A nanobody against a HicB family antitoxin

This site on a type II toxin-antitoxin system HicB family antitoxin from Bacillota poses a problem of mixed chemistry. Acidic side chains and exposed backbone, which need water or polar partners, lie beside nonpolar patches on a helix and a strand, and one binder must cover both kinds of surface. All the complexes described here are modeled, and the binding outcomes are predictions drawn from them, with nothing measured.

Target sequence: MKTLNDYMKMAYRMEIVEDKEEGGYVVSYPDLPGCITCGETIEAAVANAVDAKKAWIEAALEEEIEIHEPDNLEEDSGPFKLRIPRSLHR

Starting nanobody: QVKLEESGGGLVQAGGSLRLSCAASGSVKGINLIGWFRQAPGKEREFVADIWTHSGRTYYADSVKGRFTIYRDNYKNTVYLQMNSLKPEDTAVYYCNARSLLFGKDYWGQGTQVTVSS

Folding the sequences together gives this model.
Amino acid sequence: MKTLNDYMKMAYRMEIVEDKEEGGYVVSYPDLPGCITCGETIEAAVANAVDAKKAWIEAALEEEIEIHEPDNLEEDSGPFKLRIPRSLHR
Amino acid sequence: QVKLEESGGGLVQAGGSLRLSCAASGSVKGINLIGWFRQAPGKEREFVADIWTHSGRTYYADSVKGRFTIYRDNYKNTVYLQMNSLKPEDTAVYYCNARSLLFGKDYWGQGTQVTVSS
Repeated sequence: MKTLNDYMKMAYRMEIVEDKEEGGYVVSYPDLPGCITCGETIEAAVANAVDAKKAWIEAALEEEIEIHEPDNLEEDSGPFKLRIPRSLHR
Repeated sequence: QVKLEESGGGLVQAGGSLRLSCAASGSVKGINLIGWFRQAPGKEREFVADIWTHSGRTYYADSVKGRFTIYRDNYKNTVYLQMNSLKPEDTAVYYCNARSLLFGKDYWGQGTQVTVSS
């Protein structure tokens, strides 16, 4: 049902870790297992990560692998549903 | 899912050069790394070099640094290993390997023989 464009619009968080041994930065998407890349600068690593996300989702759709959605915003019992206060968007 | 086809092996004199090719087909978008391993008779398969599909970053085994260069074709799903200053110790079957963390597996080619005579 959902398309590549639908998933690309979703707020998948990135993890960026500096690689002190080899230099540069490693970027992964915790909610997309195995979607990981690197770059010499943070800017390059993030650009490569966006390309990797697109390729990962395309491959998963092609092979009918389940794609988990980011941040389940459904509130089960917690007192706070959103991590980012609305006032920061103004 | 992913098929790898190697080519470019052969017999060469010490000090010579060869270029290996690995053409990937199938579900290639899920591949994180493509590279080369080698196995000489009576030895374990060992890492030679790889290249990351999105960043283009490369890594080399110490034994081949400065002599071997891995690179890819901008228009094809093909990775090359340029092998210069070949030594008899480089004699082995060279295997292309592709690693997918999405599919949770490695893919291997059939191998191509490289023989370096003294």

Residues are numbered sequentially along each chain, without an antibody numbering scheme. The nanobody's CDR1 loop reaches glutamates on the target helix, CDR2 lies along the target strand from I36 to C38, and CDR3 covers the nonpolar patch around target W56. Each step mutates the current lead, the best design so far, which is initially the starting nanobody.

Here R57→T/Y59→R is examined, and predicted binding is greatly diminished. In the current lead, R57 of CDR2 hydrogen bonds to the backbone of target G23 and rests on target C38, while Y59 lies against target E22. Threonine is probably too short to replace the arginine, but the variant cannot be placed reliably, and the two effects are not separated.

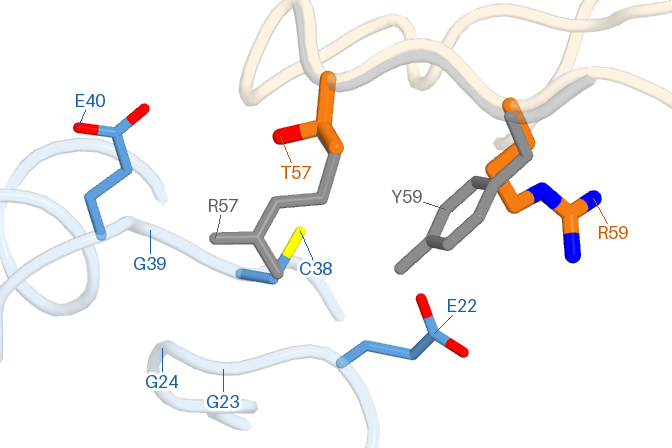
R57→T/Y59→R overlaid on the earlier pose, with old side chains in gray, new ones in orange, and target residues including E22, G23 and C38 in blue. Only one of the repeated predictions is pictured each time, with dashes for its possible hydrogen bonds; only those that persist from model to model count as bonds in the text.

The likely effect of K29→V/L102→M is that predicted binding gets weaker. K29 in CDR1 touches target A55 and forms a salt bridge with target E58, which valine cannot do. L102 in CDR3 sits among target W56, A59, A60 and I65, where methionine would offer similar chemistry in a different shape. Either change could be responsible, and the new contacts are uncertain.

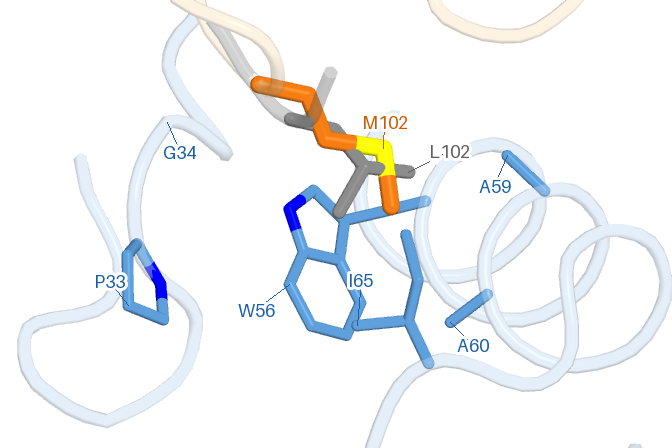
L102→M near target W56, A59, A60 and I65.

According to the model, S27→H/R57→V likely diminishes binding. The small S27 of CDR1 hydrogen bonds to target E63, a geometry that histidine may not match, and a valine side chain cannot supply the bond from R57 to target G23. No clear binding mode emerges to show which matters more.

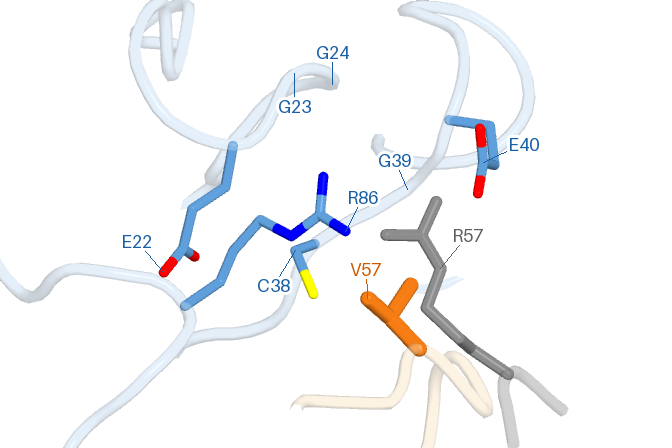
R57→V near target E22, G23 and C38.

Binding is next examined for N32→M, and the predicted result is a loss relative to the current lead. N32 in CDR1 hydrogen bonds to the backbone of target G34. Methionine has no side-chain amide, so that bond is plausibly forfeited, although the variant's placement is unresolved.

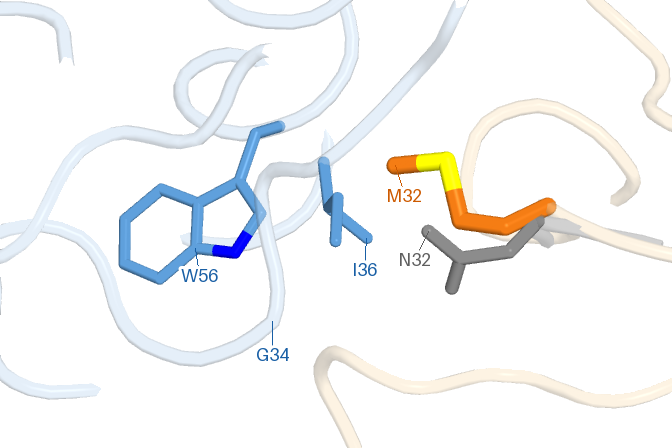
N32→M near target G34, I36 and W56.

For the Y59→N variant, computed affinity holds about steady. The tyrosine ring lies against target E22, whereas asparagine keeps no lasting contact, which suggests that this packing contributes little. The current lead is retained.

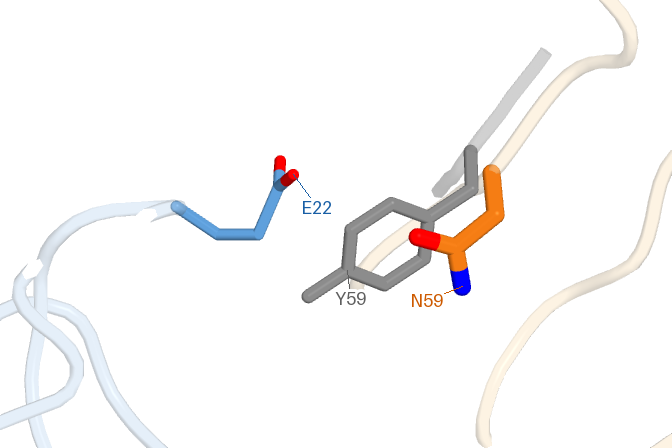
Y59→N beside target E22.

If S55→E/F103→L were made, binding would be expected to be severely compromised. S55 of CDR2 sits against target C38, and F103 of CDR3 against target E63 and I65. Glutamate brings bulk and negative charge toward an acidic target, while leucine gives up the broad aromatic face. Both explanations remain conjecture without a dependable model of the complex.

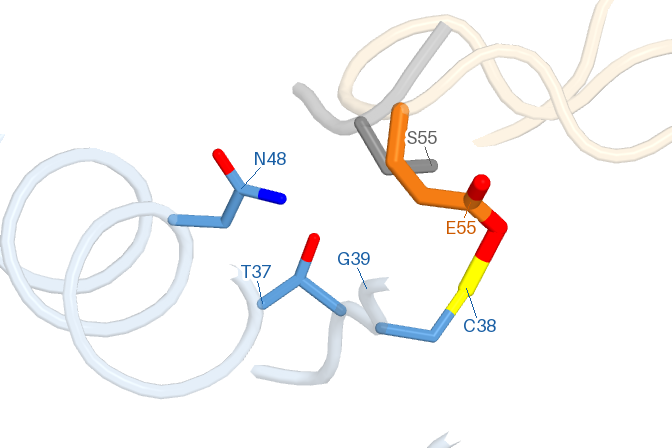
S55→E near target T37, C38, G39 and N48.

Here the step is L101→D/F103→N, and modeled binding is diminished by it. L101 covers target G34, and F103 covers target E63 and I65. The replacements cannot be located with confidence, but making both CDR3 residues polar presumably raises the cost of removing water from this surface.

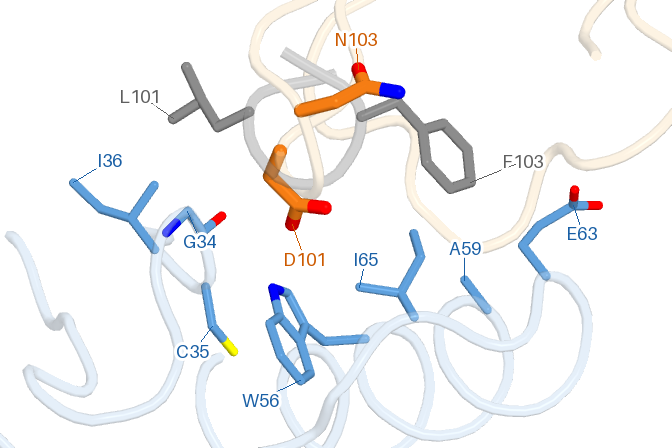
L101→D/F103→N overlaid on the earlier pose, near target G34, E63 and I65.

The predicted effect of W52→Y/S55→R is that binding gets much weaker. W52 spreads its indole over target I36 and T37, next to the contact between S55 and target C38. A smaller ring may cover the strand less well, and arginine may crowd it, though the model settles on no arrangement for the variant.

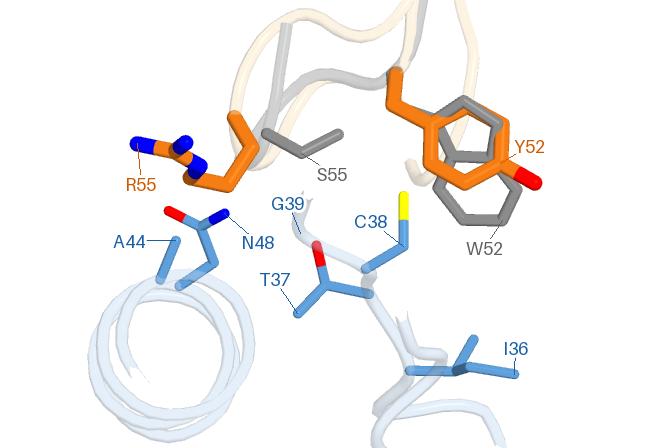
W52→Y/S55→R overlaid on the earlier pose, near target I36, T37 and C38.

From what the model says, L101→Y likely has little effect on binding. Tyrosine keeps the contact with target G34 and extends to target I36. In addition, N32 gains a hydrogen bond to the backbone of target I36, and R57 meets target G39. These added contacts bring no evident advantage, and the mutation is not carried forward.

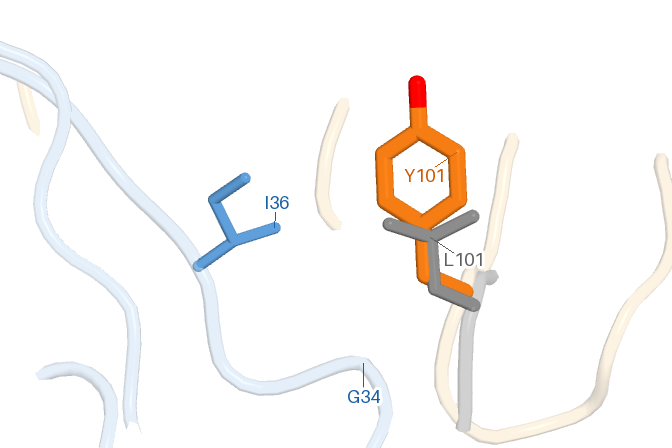
L101→Y beside target G34 and I36.

When I31→L is examined, the result is a large predicted gain in binding over the current lead. Neither isomer makes persistent contact with the target from this CDR1 position, but F103 now also rests on target A59. Moving the side-chain branch may help the loops settle into a suitable shape, although the contacts alone do not explain so large a gain. This variant becomes the current lead.

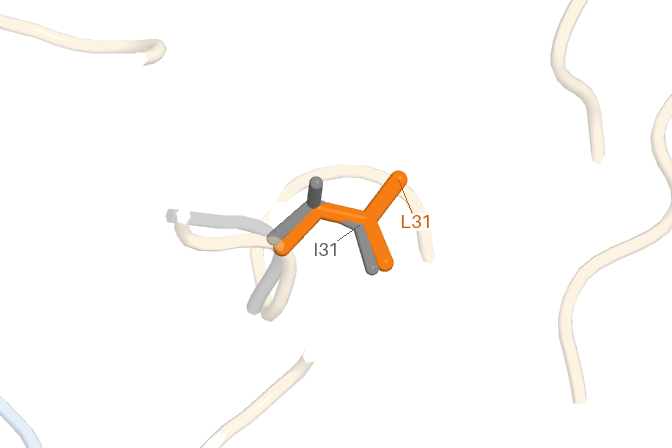
I31→L, with no target residue close enough to be drawn.

For the N32→V variant, expected affinity declines sharply. Valine cannot reproduce the side-chain hydrogen bond to the backbone of target G34, and no trustworthy complex is obtained. Together with the methionine result, this suggests that the position needs its polar amide.

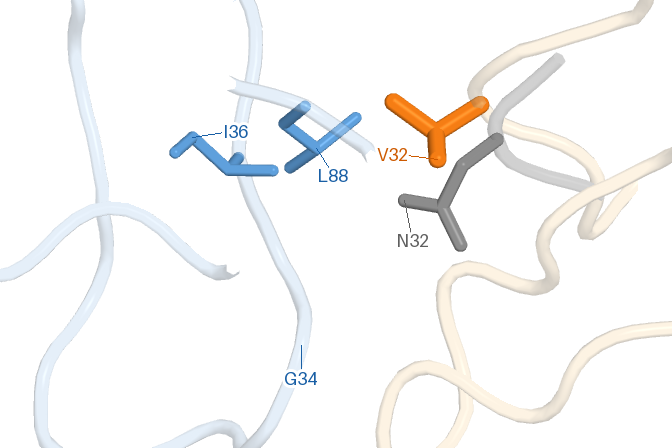
N32→V near target G34 and I36.

If K29→I/D50→Q were made, binding would be expected to be badly impaired. Isoleucine, like valine earlier, cannot form the salt bridge to target E58. D50 in CDR2 has no regular target partner, so any effect there may be indirect. The variant's orientation is uncertain, and neither mutation can be blamed alone.

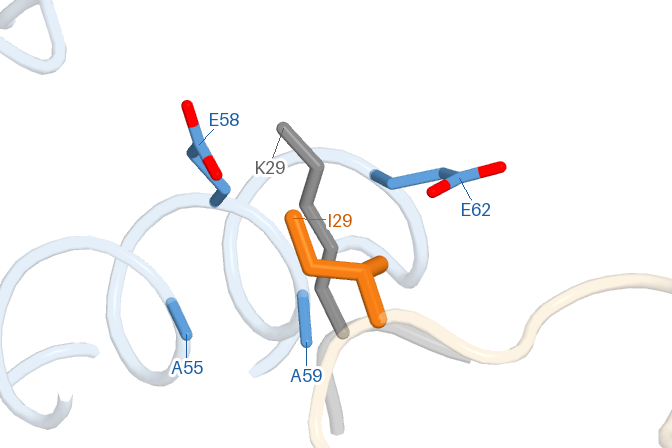
K29→I near target A55, E58, A59 and E62.

Here R57→Y is examined, and predicted binding is much diminished. In the current lead, arginine touches target E22 and C38 and hydrogen bonds to the backbone of target G23. Tyrosine lies against target C38 and E40 without that bond. Elsewhere, W52 gains target C38 and F103 loses target A59. Aromatic packing appears to be a poor substitute for a long, positively charged hydrogen-bond donor among glutamates.

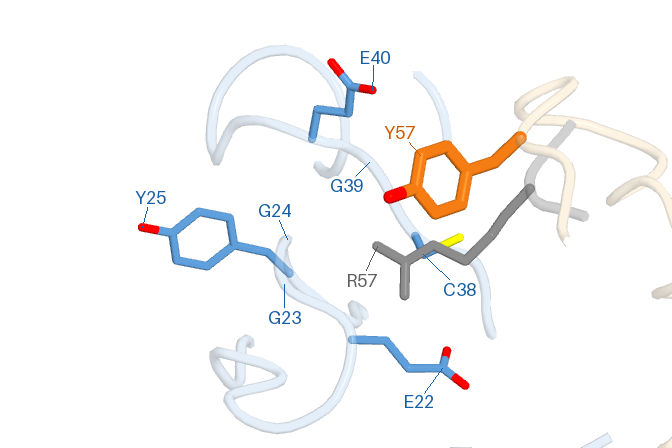
R57→Y near target E22, G23, C38 and E40.

The likely effect of Y59→R/L102→G is that computed binding gets far weaker. Glycine removes the side chain that sits among target W56, A59, A60 and I65, and arginine replaces the ring beside target E22. An uncovered nonpolar patch is a plausible cause, but the complex is poorly defined and the arginine may also contribute.

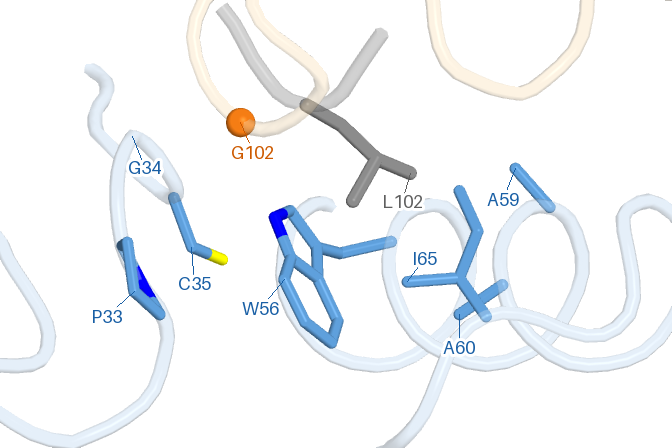
L102→G near target W56, A59, A60 and I65.

By the model's account, F103→Y likely diminishes binding greatly. Tyrosine still meets target E63 and I65 but no longer target A59. The nanobody also shifts, so that S27 loses its packing against target E63 and K29 its packing against target A55. The added hydroxyl seems hard to accommodate, with consequences that reach from CDR3 to CDR1.

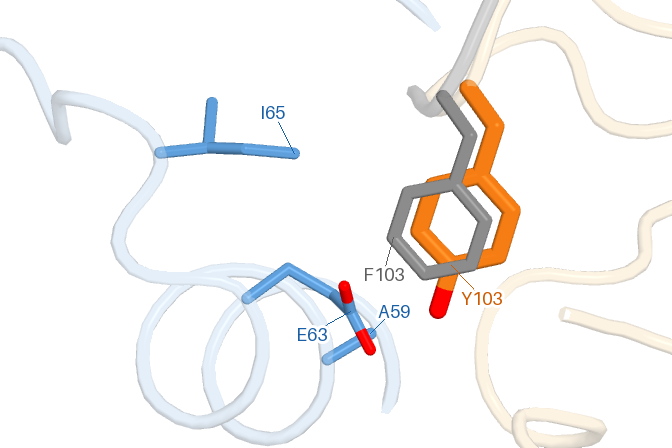
F103→Y beside target A59, E63 and I65.

Binding is examined for S27→L/L102→E, and the computed result is a large loss relative to the current lead. Leucine lacks the hydroxyl that S27 offers target E63, and glutamate would bring a charge into the nonpolar patch around target W56. Both seem chemically unfavorable, though there is no firm structure to confirm either cause.

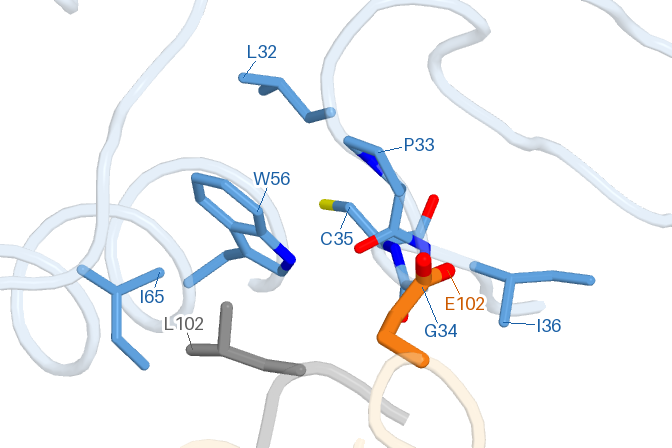
L102→E overlaid on the earlier pose, near target G34, W56 and I65.

For the L101→Q/L102→F variant, predicted affinity declines steeply. Glutamine puts a polar group where leucine covered target G34, and phenylalanine may be too large or rigid for the space beside target W56 and I65. Where the new side chains would lie remains unclear.

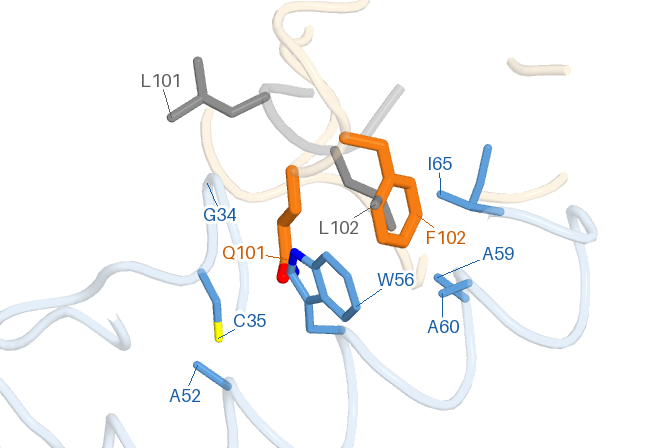
L101→Q/L102→F near target G34, W56, A59, A60 and I65.

If T53→S/G56→P were made, binding would be expected to improve. Neither original CDR2 residue holds a steady contact. Afterward S53 still has none, and P56 only grazes target N48. Their neighbors, however, engage the strand more closely: W52 reaches target C38, the backbone of H54 hydrogen bonds to target T37, and S55 hydrogen bonds to the backbone of target C38. Proline may stiffen the turn in a useful shape, but its contribution cannot be separated from that of serine. Both mutations are kept.

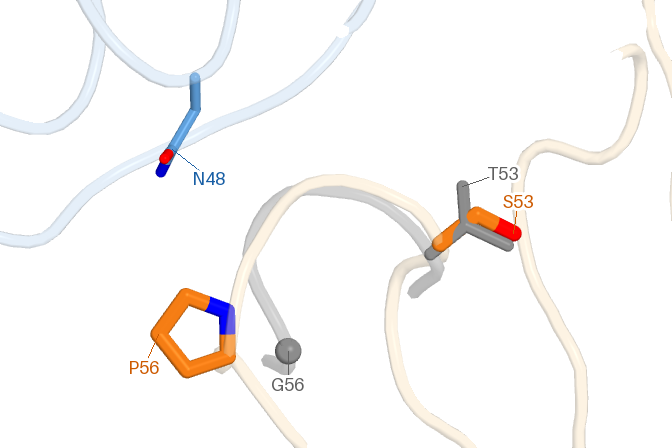
T53→S/G56→P near target N48.

The best design overall carries I31→L/T53→S/G56→P. Its interface is modeled with confidence, and it is predicted to bind far better than the starting nanobody.

Final sequence: QVKLEESGGGLVQAGGSLRLSCAASGSVKGLNLIGWFRQAPGKEREFVADIWSHSPRTYYADSVKGRFTIYRDNYKNTVYLQMNSLKPEDTAVYYCNARSLLFGKDYWGQGTQVTVSS

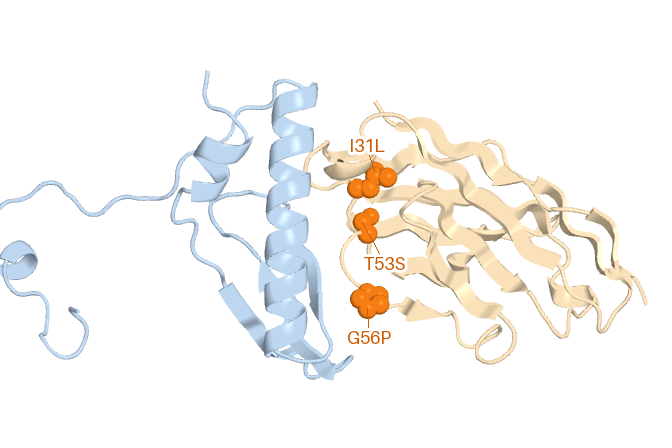
The whole final complex, with the target in pale blue, the nanobody in pale orange, and the side chains changed by I31→L/T53→S/G56→P as orange spheres.

The predictions favor a binder that matches each part of this site with its own chemistry. The target's nonpolar patch is best served by leucine at binder position 102, with an unsubstituted phenyl ring at 103. The acidic helix appears to want a positive charge at 29 for target E58 and a small hydrogen-bond donor at 27 for target E63. Exposed backbone at target G34 and G23 calls for N32 and R57, while W52, H54 and a small polar S55 line the target strand. Single mutations support the preferences at 32, 57 and 103, whereas the others rest on paired mutations or on contacts alone. There is some latitude at 59, which accepts asparagine, and at 101, which accepts tyrosine.

The changes to avoid are those that trade polar anchors for hydrophobic side chains, put charge or a cavity against the nonpolar patch, or crowd the strand. The predicted gains come from keeping the contact residues and adjusting their neighbors, with leucine at 31 and the serine and proline pair at 53 and 56, which probably help the loops present those contacts to the target.